The target is a Pirellulaceae bis(5'-nucleosyl)-tetraphosphatase (asymmetrical), or possibly one domain of it: MSNRTVVYAAGVLLLTRDEPRKFLLMRHSDRWDLPKGHAEKGEHAYQTALREMEEETGISASEVQLDPGFRYRSTYEVTYRKQPGEVFEKRVTFFLGWIDRPVDIICTEHPESGWIQWHPPHQIQAQAIDPLLQAVAEYLEGSKTEG

The starting minibinder has the sequence: SILELVRRLDPNATDEEARDLIMELYREAQEMAKGSDPAESEAIIFSFLFSLIDLHEEVKNGEITSAEFYRKAEAAGRRFEREMEELLRRQ

Predicted structure:
Amino acid sequence: MSNRTVVYAAGVLLLTRDEPRKFLLMRHSDRWDLPKGHAEKGEHAYQTALREMEEETGISASEVQLDPGFRYRSTYEVTYRKQPGEVFEKRVTFFLGWIDRPVDIICTEHPESGWIQWHPPHQIQAQAIDPLLQAVAEYLEGSKTEG
Amino acid sequence: SILELVRRLDPNATDEEARDLIMELYREAQEMAKGSDPAESEAIIFSFLFSLIDLHEEVKNGEITSAEFYRKAEAAGRRFEREMEELLRRQ
């Protein structure tokens, strides 16, 4: 009873290299989210992130270069309908991924998913989205001021 | 060299110091991989880099000792060299 079951998930924030810079959001019925999903046995978080990206968007991992200088982690409680009454600790890792330009999204369930112009600060969704976007903005500002 | 850079990763490095070294390692690994298949070499490189990143987090969090960190980081670097050498031999 004292220990919560931990579940792992990973996702990716895709940013475009071209200008105007854009990033990808996925529209769910009640919220915005990034491409992400639960880890499979034996996967490192970066493998989970790329696999889920490809499954949810159709974008091939070969088109994306992960930025090894950036990771964002969040931990929060969740429940699942199939396991009522049980509280899980969900640990999510988000990576930053670079793609040359916006590409078509193969998202049959959520036609409102799409590329949003990157113009921080953003106030899109305080839960899960805005803090991550702010962390990326700060990371990118730090990279500009080096040498 | 890759192993020389790996040995410079300090278990007490700040997040910024560690990140800088990881990016230097990434640049060196990419240079070694020139001429190889990009998908295969990137997989080897990311497996290596994220192993080091995870080890540094573990030692900072007290999950492993400094001695364990140095041994495992060295092992990760040697694994990377073997895998990259094998890839380049196949190309």

The site centres on the target loop from Gln65 to Arg71, flanked by His44, Ala45 and Tyr46 and by a strand bearing Arg73. The binder meets it with its second and third helices. All structures and outcomes here are computed predictions; none comes from an assay. Each mutant is built on, and compared with, the best design so far, called the parent. Residues belong to the binder unless assigned to the target.

Following serine 47 to phenylalanine and phenylalanine 50 to valine, the complex shows greatly impaired predicted binding. Phe50 originally rests against target His44, Tyr46, Arg71 and Phe95, while Ser47 only grazes target Tyr46. The mutant cannot be placed reliably, so lost packing and added crowding both remain possible causes.

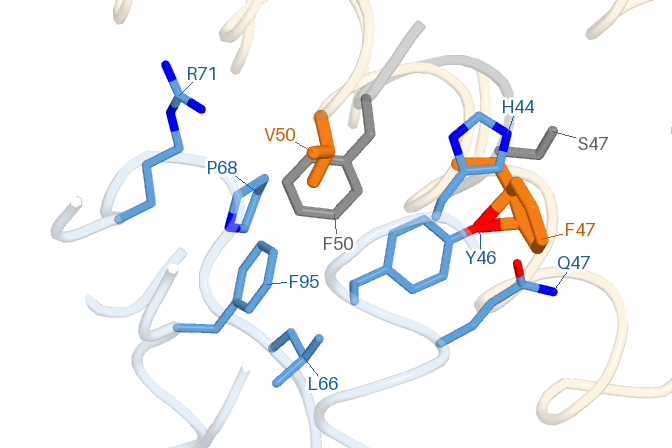
Phenylalanine 50 to valine and serine 47 to phenylalanine near target His44, Tyr46 and Arg71, with old side chains gray, new ones orange and target residues blue. In every panel, a dashed line is a polar contact in that particular model; the description keeps to bonds found in a majority of the models.

Relative to the parent, phenylalanine 46 to aspartate, serine 47 to threonine and phenylalanine 48 to leucine make the modelled interaction much weaker. No dependable pose emerges. Of the three original residues, only Phe46 packs against the target, at Tyr46 and Leu66, where a charge is probably unwelcome.

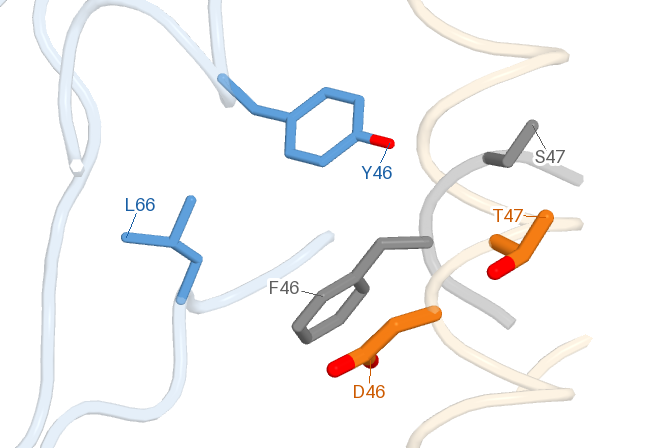
Phenylalanine 46 to aspartate and serine 47 to threonine, beside target Tyr46 and Leu66.

The mutant combining phenylalanine 46 to methionine with isoleucine 53 to tyrosine is predicted to roughly preserve affinity. Met46 trades target Tyr46 and Leu66 for target Pro68, which Leu49 releases. Tyr53 adds a hydrogen bond to that proline's backbone, so gains and losses may cancel.

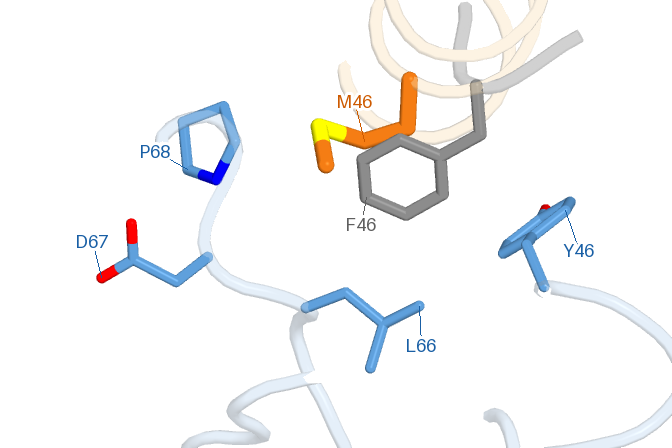
Phenylalanine 46 to methionine, with target Tyr46, Leu66 and Pro68.

With isoleucine 22 to leucine and isoleucine 53 to tyrosine installed, the design is expected to be a superior binder, and it becomes the parent. Tyr53 keeps the packing against target Arg71 and again bonds to the backbone of target Pro68, now with Phe46 retained. Glu42 gains a hydrogen bond to target Gln65, while Arg19 loses one to target Gly69. Leu22 makes no lasting contact, although neither change is tested alone.

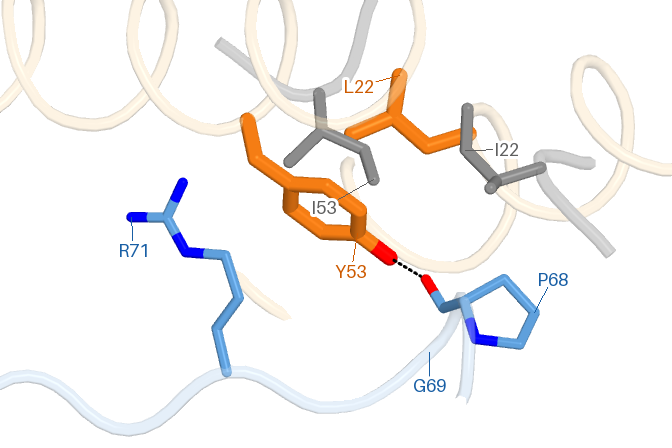
Isoleucine 53 to tyrosine and isoleucine 22 to leucine, near target Pro68, Gly69 and Arg71.

In brief, the prediction for phenylalanine 46 to tyrosine, phenylalanine 50 to aspartate and glutamate 85 to arginine is far better, and all three are carried forward. Binder Tyr46 retains the ring's packing and adds hydrogen bonds to target Gln65 and the backbone of target Leu66. Asp50 exchanges broad hydrophobic contact for a salt bridge with target Arg71 and hydrogen bonds to the backbone of target Ala45 and Tyr46. These two residues begin a helix, where exposed amide groups typically suit a carboxylate. Asp54 and Glu57 give up their own bridges to target Arg71, and Arg85 makes no steady contact.

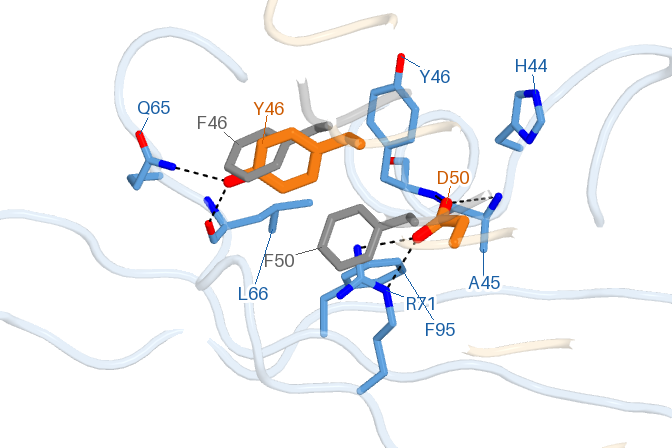
Phenylalanine 50 to aspartate and phenylalanine 46 to tyrosine, among target Ala45, Tyr46, Gln65, Leu66 and Arg71.

After alanine 43 to leucine and tyrosine 46 to glutamate, computed binding is severely impaired. The binder's position becomes uncertain. As with aspartate earlier, an acid at position 46 probably cannot replace a ring lying against target Tyr46, Leu66 and Pro68.

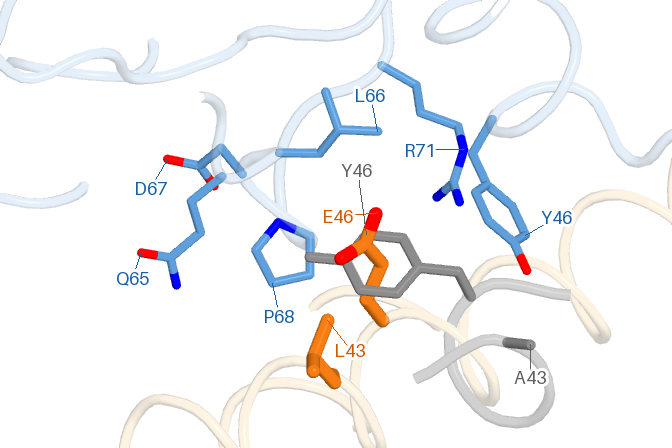
Tyrosine 46 to glutamate and alanine 43 to leucine, near target Tyr46, Leu66 and Pro68.

Compared with the parent, tyrosine 26 to phenylalanine, tyrosine 46 to leucine and glutamate 63 to glutamine make the predicted interaction far weaker. There is no trustworthy structure to inspect, but leucine cannot supply the hydrogen bonds of binder Tyr46, and glutamine lacks the charge that pairs Glu63 with target Arg91.

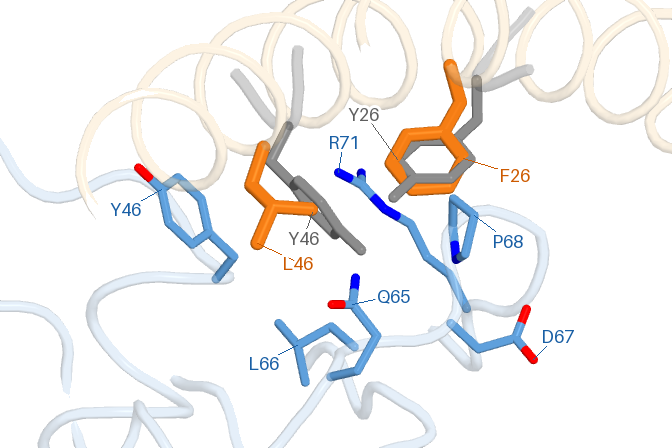
Tyrosine 46 to leucine and tyrosine 26 to phenylalanine, beside target Gln65, Leu66 and Pro68.

The mutant with leucine 22 to proline, tyrosine 46 to phenylalanine and aspartate 50 to isoleucine is computed to lower affinity sharply. It finds no convincing pose. The changes remove the polar groups at positions 46 and 50, and proline may also distort the second helix.

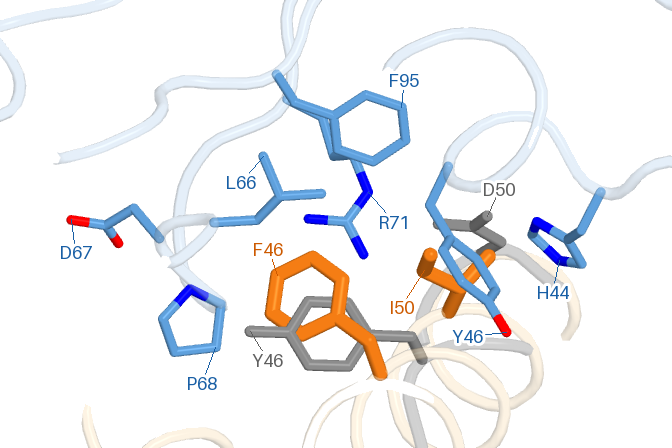
Tyrosine 46 to phenylalanine and aspartate 50 to isoleucine, with target Tyr46, Leu66 and Arg71.

Carrying glutamate 16 to aspartate and glutamate 42 to aspartate, the design is expected to be a far inferior binder. Neither position does more than brush the target, before or after. However, Arg19 loses its hold on target Phe70, Tyr139 and the Arg71 backbone, suggesting an indirect effect that the local contacts do not explain.

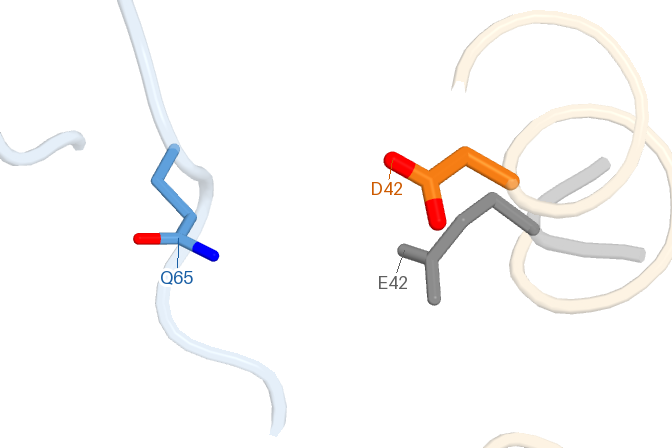
Glutamate 42 to aspartate, beside target Gln65.

For aspartate 50 to glycine with glutamate 57 to arginine, the computed verdict is much worse. The complex is too uncertain to interpret, but glycine removes the carboxylate that engages the target helix and Arg71, and Arg57 may be repelled by target Arg73.

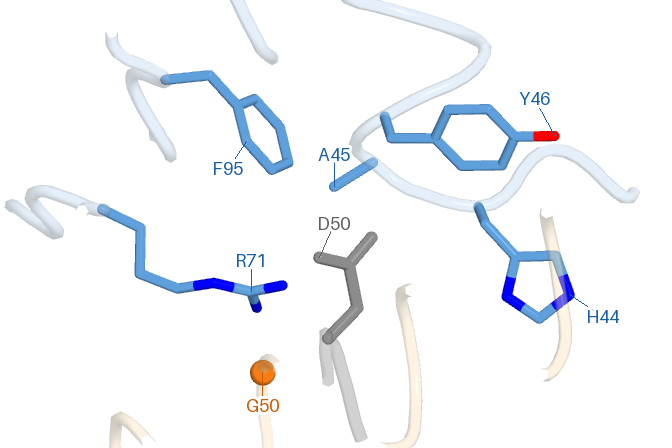
Aspartate 50 to glycine, near target Ala45, Tyr46 and Arg71.

Following serine 47 to alanine and glutamate 57 to tyrosine, the complex shows improved predicted binding, and this mutant becomes the parent. The partners stay the same: target His44 for position 47 and target Arg73 for position 57. Alanine favors a helix, and an aromatic ring offers arginine a broad face, so either change could contribute.

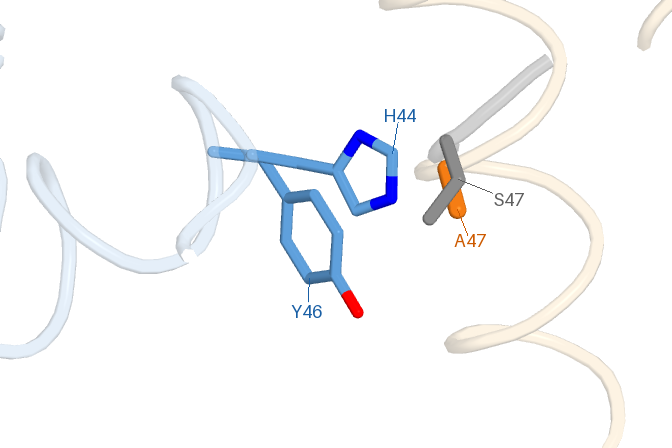
Serine 47 to alanine, beside target His44 and Tyr46.

Against this parent, leucine 22 to isoleucine, alanine 43 to tyrosine and tyrosine 57 to phenylalanine make the modelled interaction much weaker. Both new rings gain packing, but position 22 loses target Arg71. Arg19 and Tyr53 also lose their hydrogen bonds to the backbone of target Arg71 and Arg73, respectively, which may outweigh the gains.

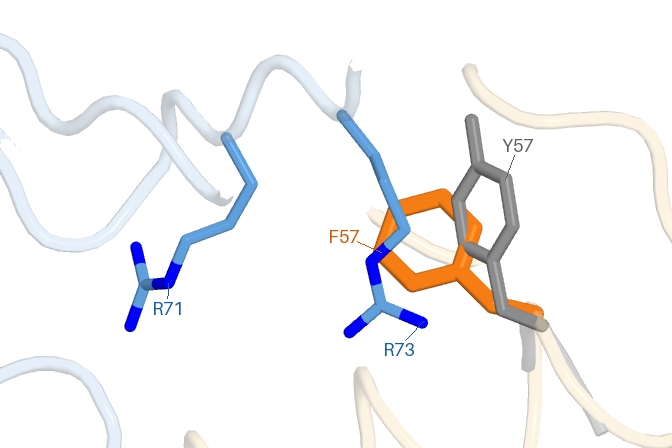
Tyrosine 57 to phenylalanine, with target Arg71 and Arg73.

The combination of tyrosine 26 to phenylalanine, aspartate 50 to tryptophan and tyrosine 53 to phenylalanine is predicted to reduce affinity greatly. No credible arrangement results. Positions 50 and 53 both lose groups that bond to the target backbone, and tryptophan may be too bulky here.

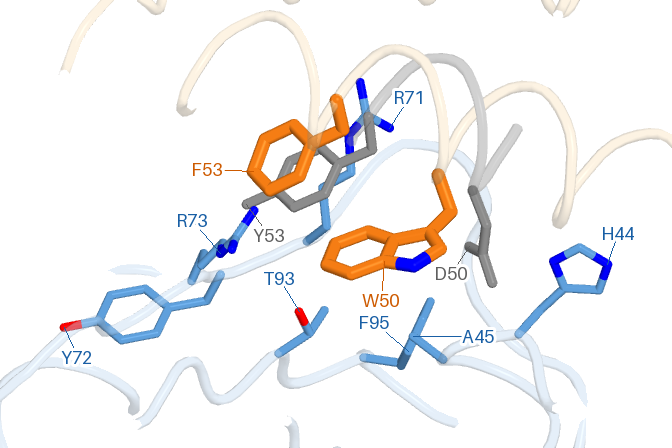
Aspartate 50 to tryptophan and tyrosine 53 to phenylalanine, near target Ala45, Arg71 and Arg73.

With alanine 43 to leucine and aspartate 54 to alanine in place, the model anticipates an inferior binder. Leu43 gains packing and a backbone hydrogen bond with target Tyr46, but these apparently fail to repay the lost salt bridge between Asp54 and target Arg73.

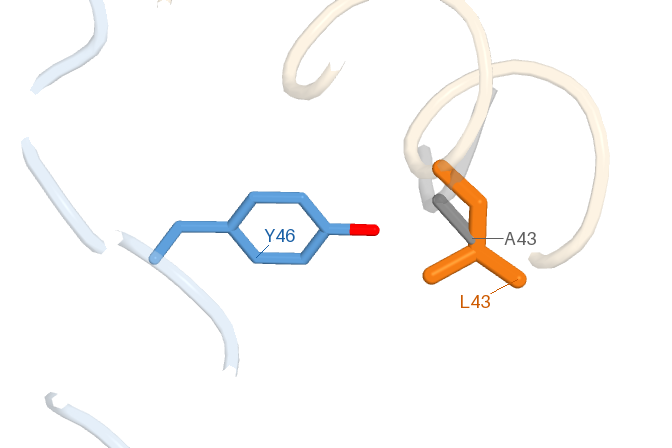
Alanine 43 to leucine, beside target Tyr46.

Summed up, alanine 47 to leucine with aspartate 54 to asparagine is predicted to be far worse. Leu47 still meets target His44, while Asn54 replaces the salt bridge to target Arg73 with a hydrogen bond. Asp50 loses its bond to target Ala45, perhaps displaced by the larger neighbour, and Tyr53 loses its bond to target Arg73.

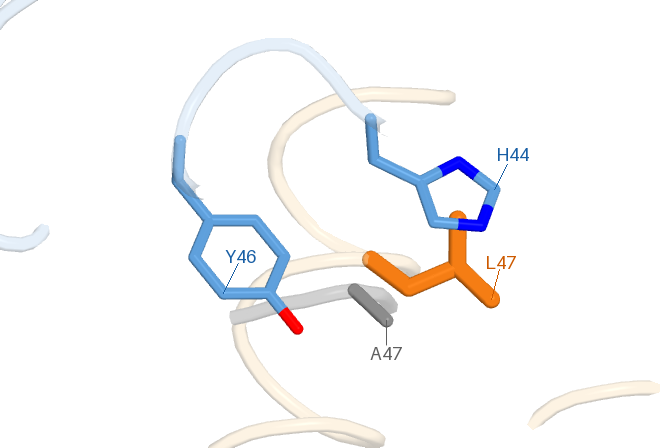
Alanine 47 to leucine, with target His44 and Tyr46.

After tyrosine 46 to tryptophan and tyrosine 57 to tryptophan, modelled binding is impaired. The larger rings reach further, Trp46 to target Phe95 and Trp57 to target Thr75 and Arg91. Yet the hydrogen bonds to target Gln65 and Leu66 disappear and Leu49 leaves target Pro68, suggesting that extra surface does not replace a precise fit.

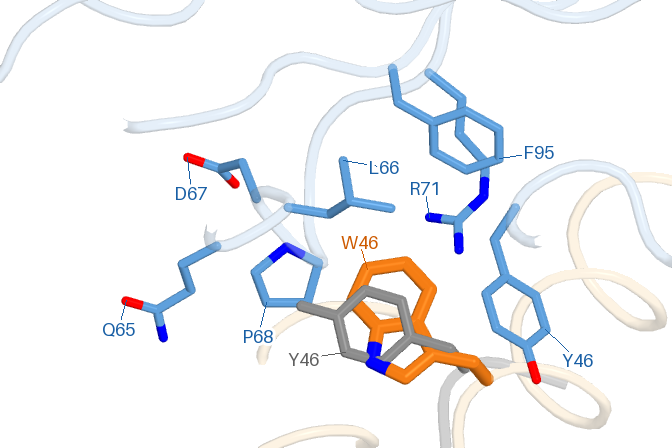
Tyrosine 46 to tryptophan, among target Gln65, Leu66, Pro68 and Phe95.

Relative to the parent, arginine 19 to histidine and tyrosine 46 to lysine make the computed interaction far weaker. The binding mode is unresolved. Histidine probably lacks the reach of Arg19 across target Gly69, Phe70 and Tyr139, while lysine brings charge to a patch that suits a ring.

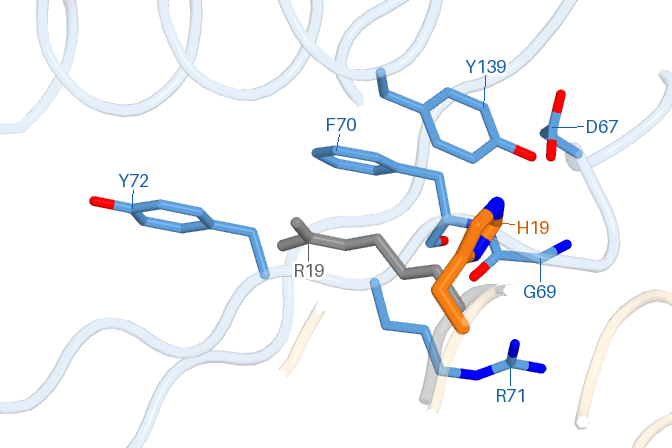
Arginine 19 to histidine, with the mutant laid onto the parent's pose, near target Gly69, Phe70, Arg71 and Tyr139.

The mutant bearing leucine 22 to tryptophan and aspartate 50 to valine has much lower predicted affinity. It cannot be positioned with confidence. Valine offers none of the polar contacts of Asp50, and tryptophan may crowd target Arg71, against which Leu22 lies.

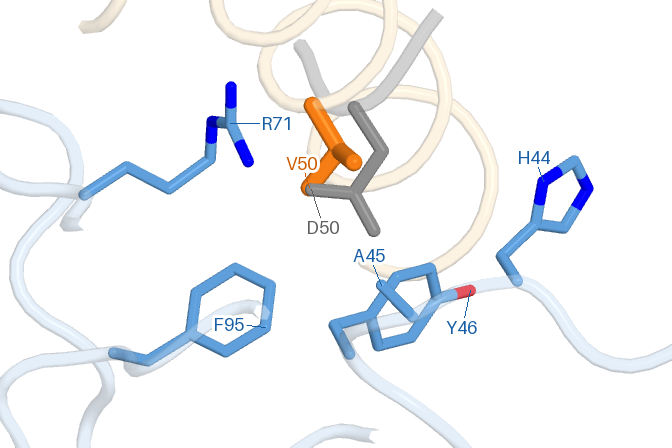
Aspartate 50 to valine, near target Ala45, Tyr46 and Arg71.

With alanine 43 to glutamate and aspartate 50 to threonine installed, the design is expected to be a much poorer binder. Its pose is again unreliable. Threonine can hydrogen-bond but cannot form the salt bridge to target Arg71, and Glu43 would add charge near target Tyr46.

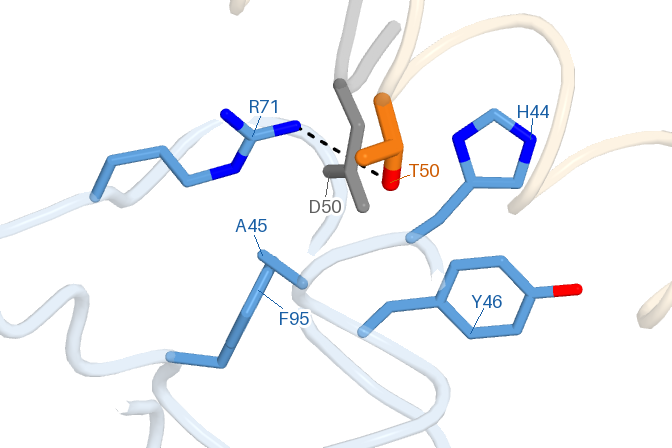
Aspartate 50 to threonine, with target Ala45, Tyr46 and Arg71.

The best design overall carries Leu22, Tyr46, Ala47, Asp50, Tyr53, Tyr57 and Arg85. Its interface is modelled with confidence, and it is predicted to bind far better than the starting design: SILELVRRLDPNATDEEARDLLMELYREAQEMAKGSDPAESEAIIYAFLDSLYDLHYEVKNGEITSAEFYRKAEAAGRRFEREMRELLRRQ

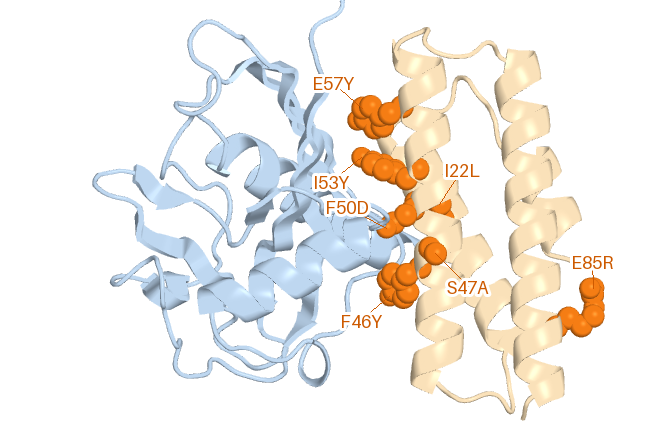
The final complex, with the target pale blue, the binder pale orange and side chains that differ from the start as orange spheres.

The predictions favor a binder that combines packing with hydrogen bonds to the target's exposed backbone. Position 46 is best served by tyrosine, which covers target Tyr46, Leu66 and Pro68 while bonding to the loop. Position 50 favors aspartate, linking the start of the target helix to target Arg71. Arg19 and Tyr53 hold the target backbone around Arg71, Asp54 and Tyr57 offer charge and an aromatic face to target Arg73, and a small residue suits position 47.

Because the changes come in groups, these individual preferences are inferences. Within that limit, the predictions argue against charged or aliphatic residues at position 46, replacing the aspartates at 50 and 54, bulk at 47, and added packing that comes at the cost of the backbone hydrogen bonds.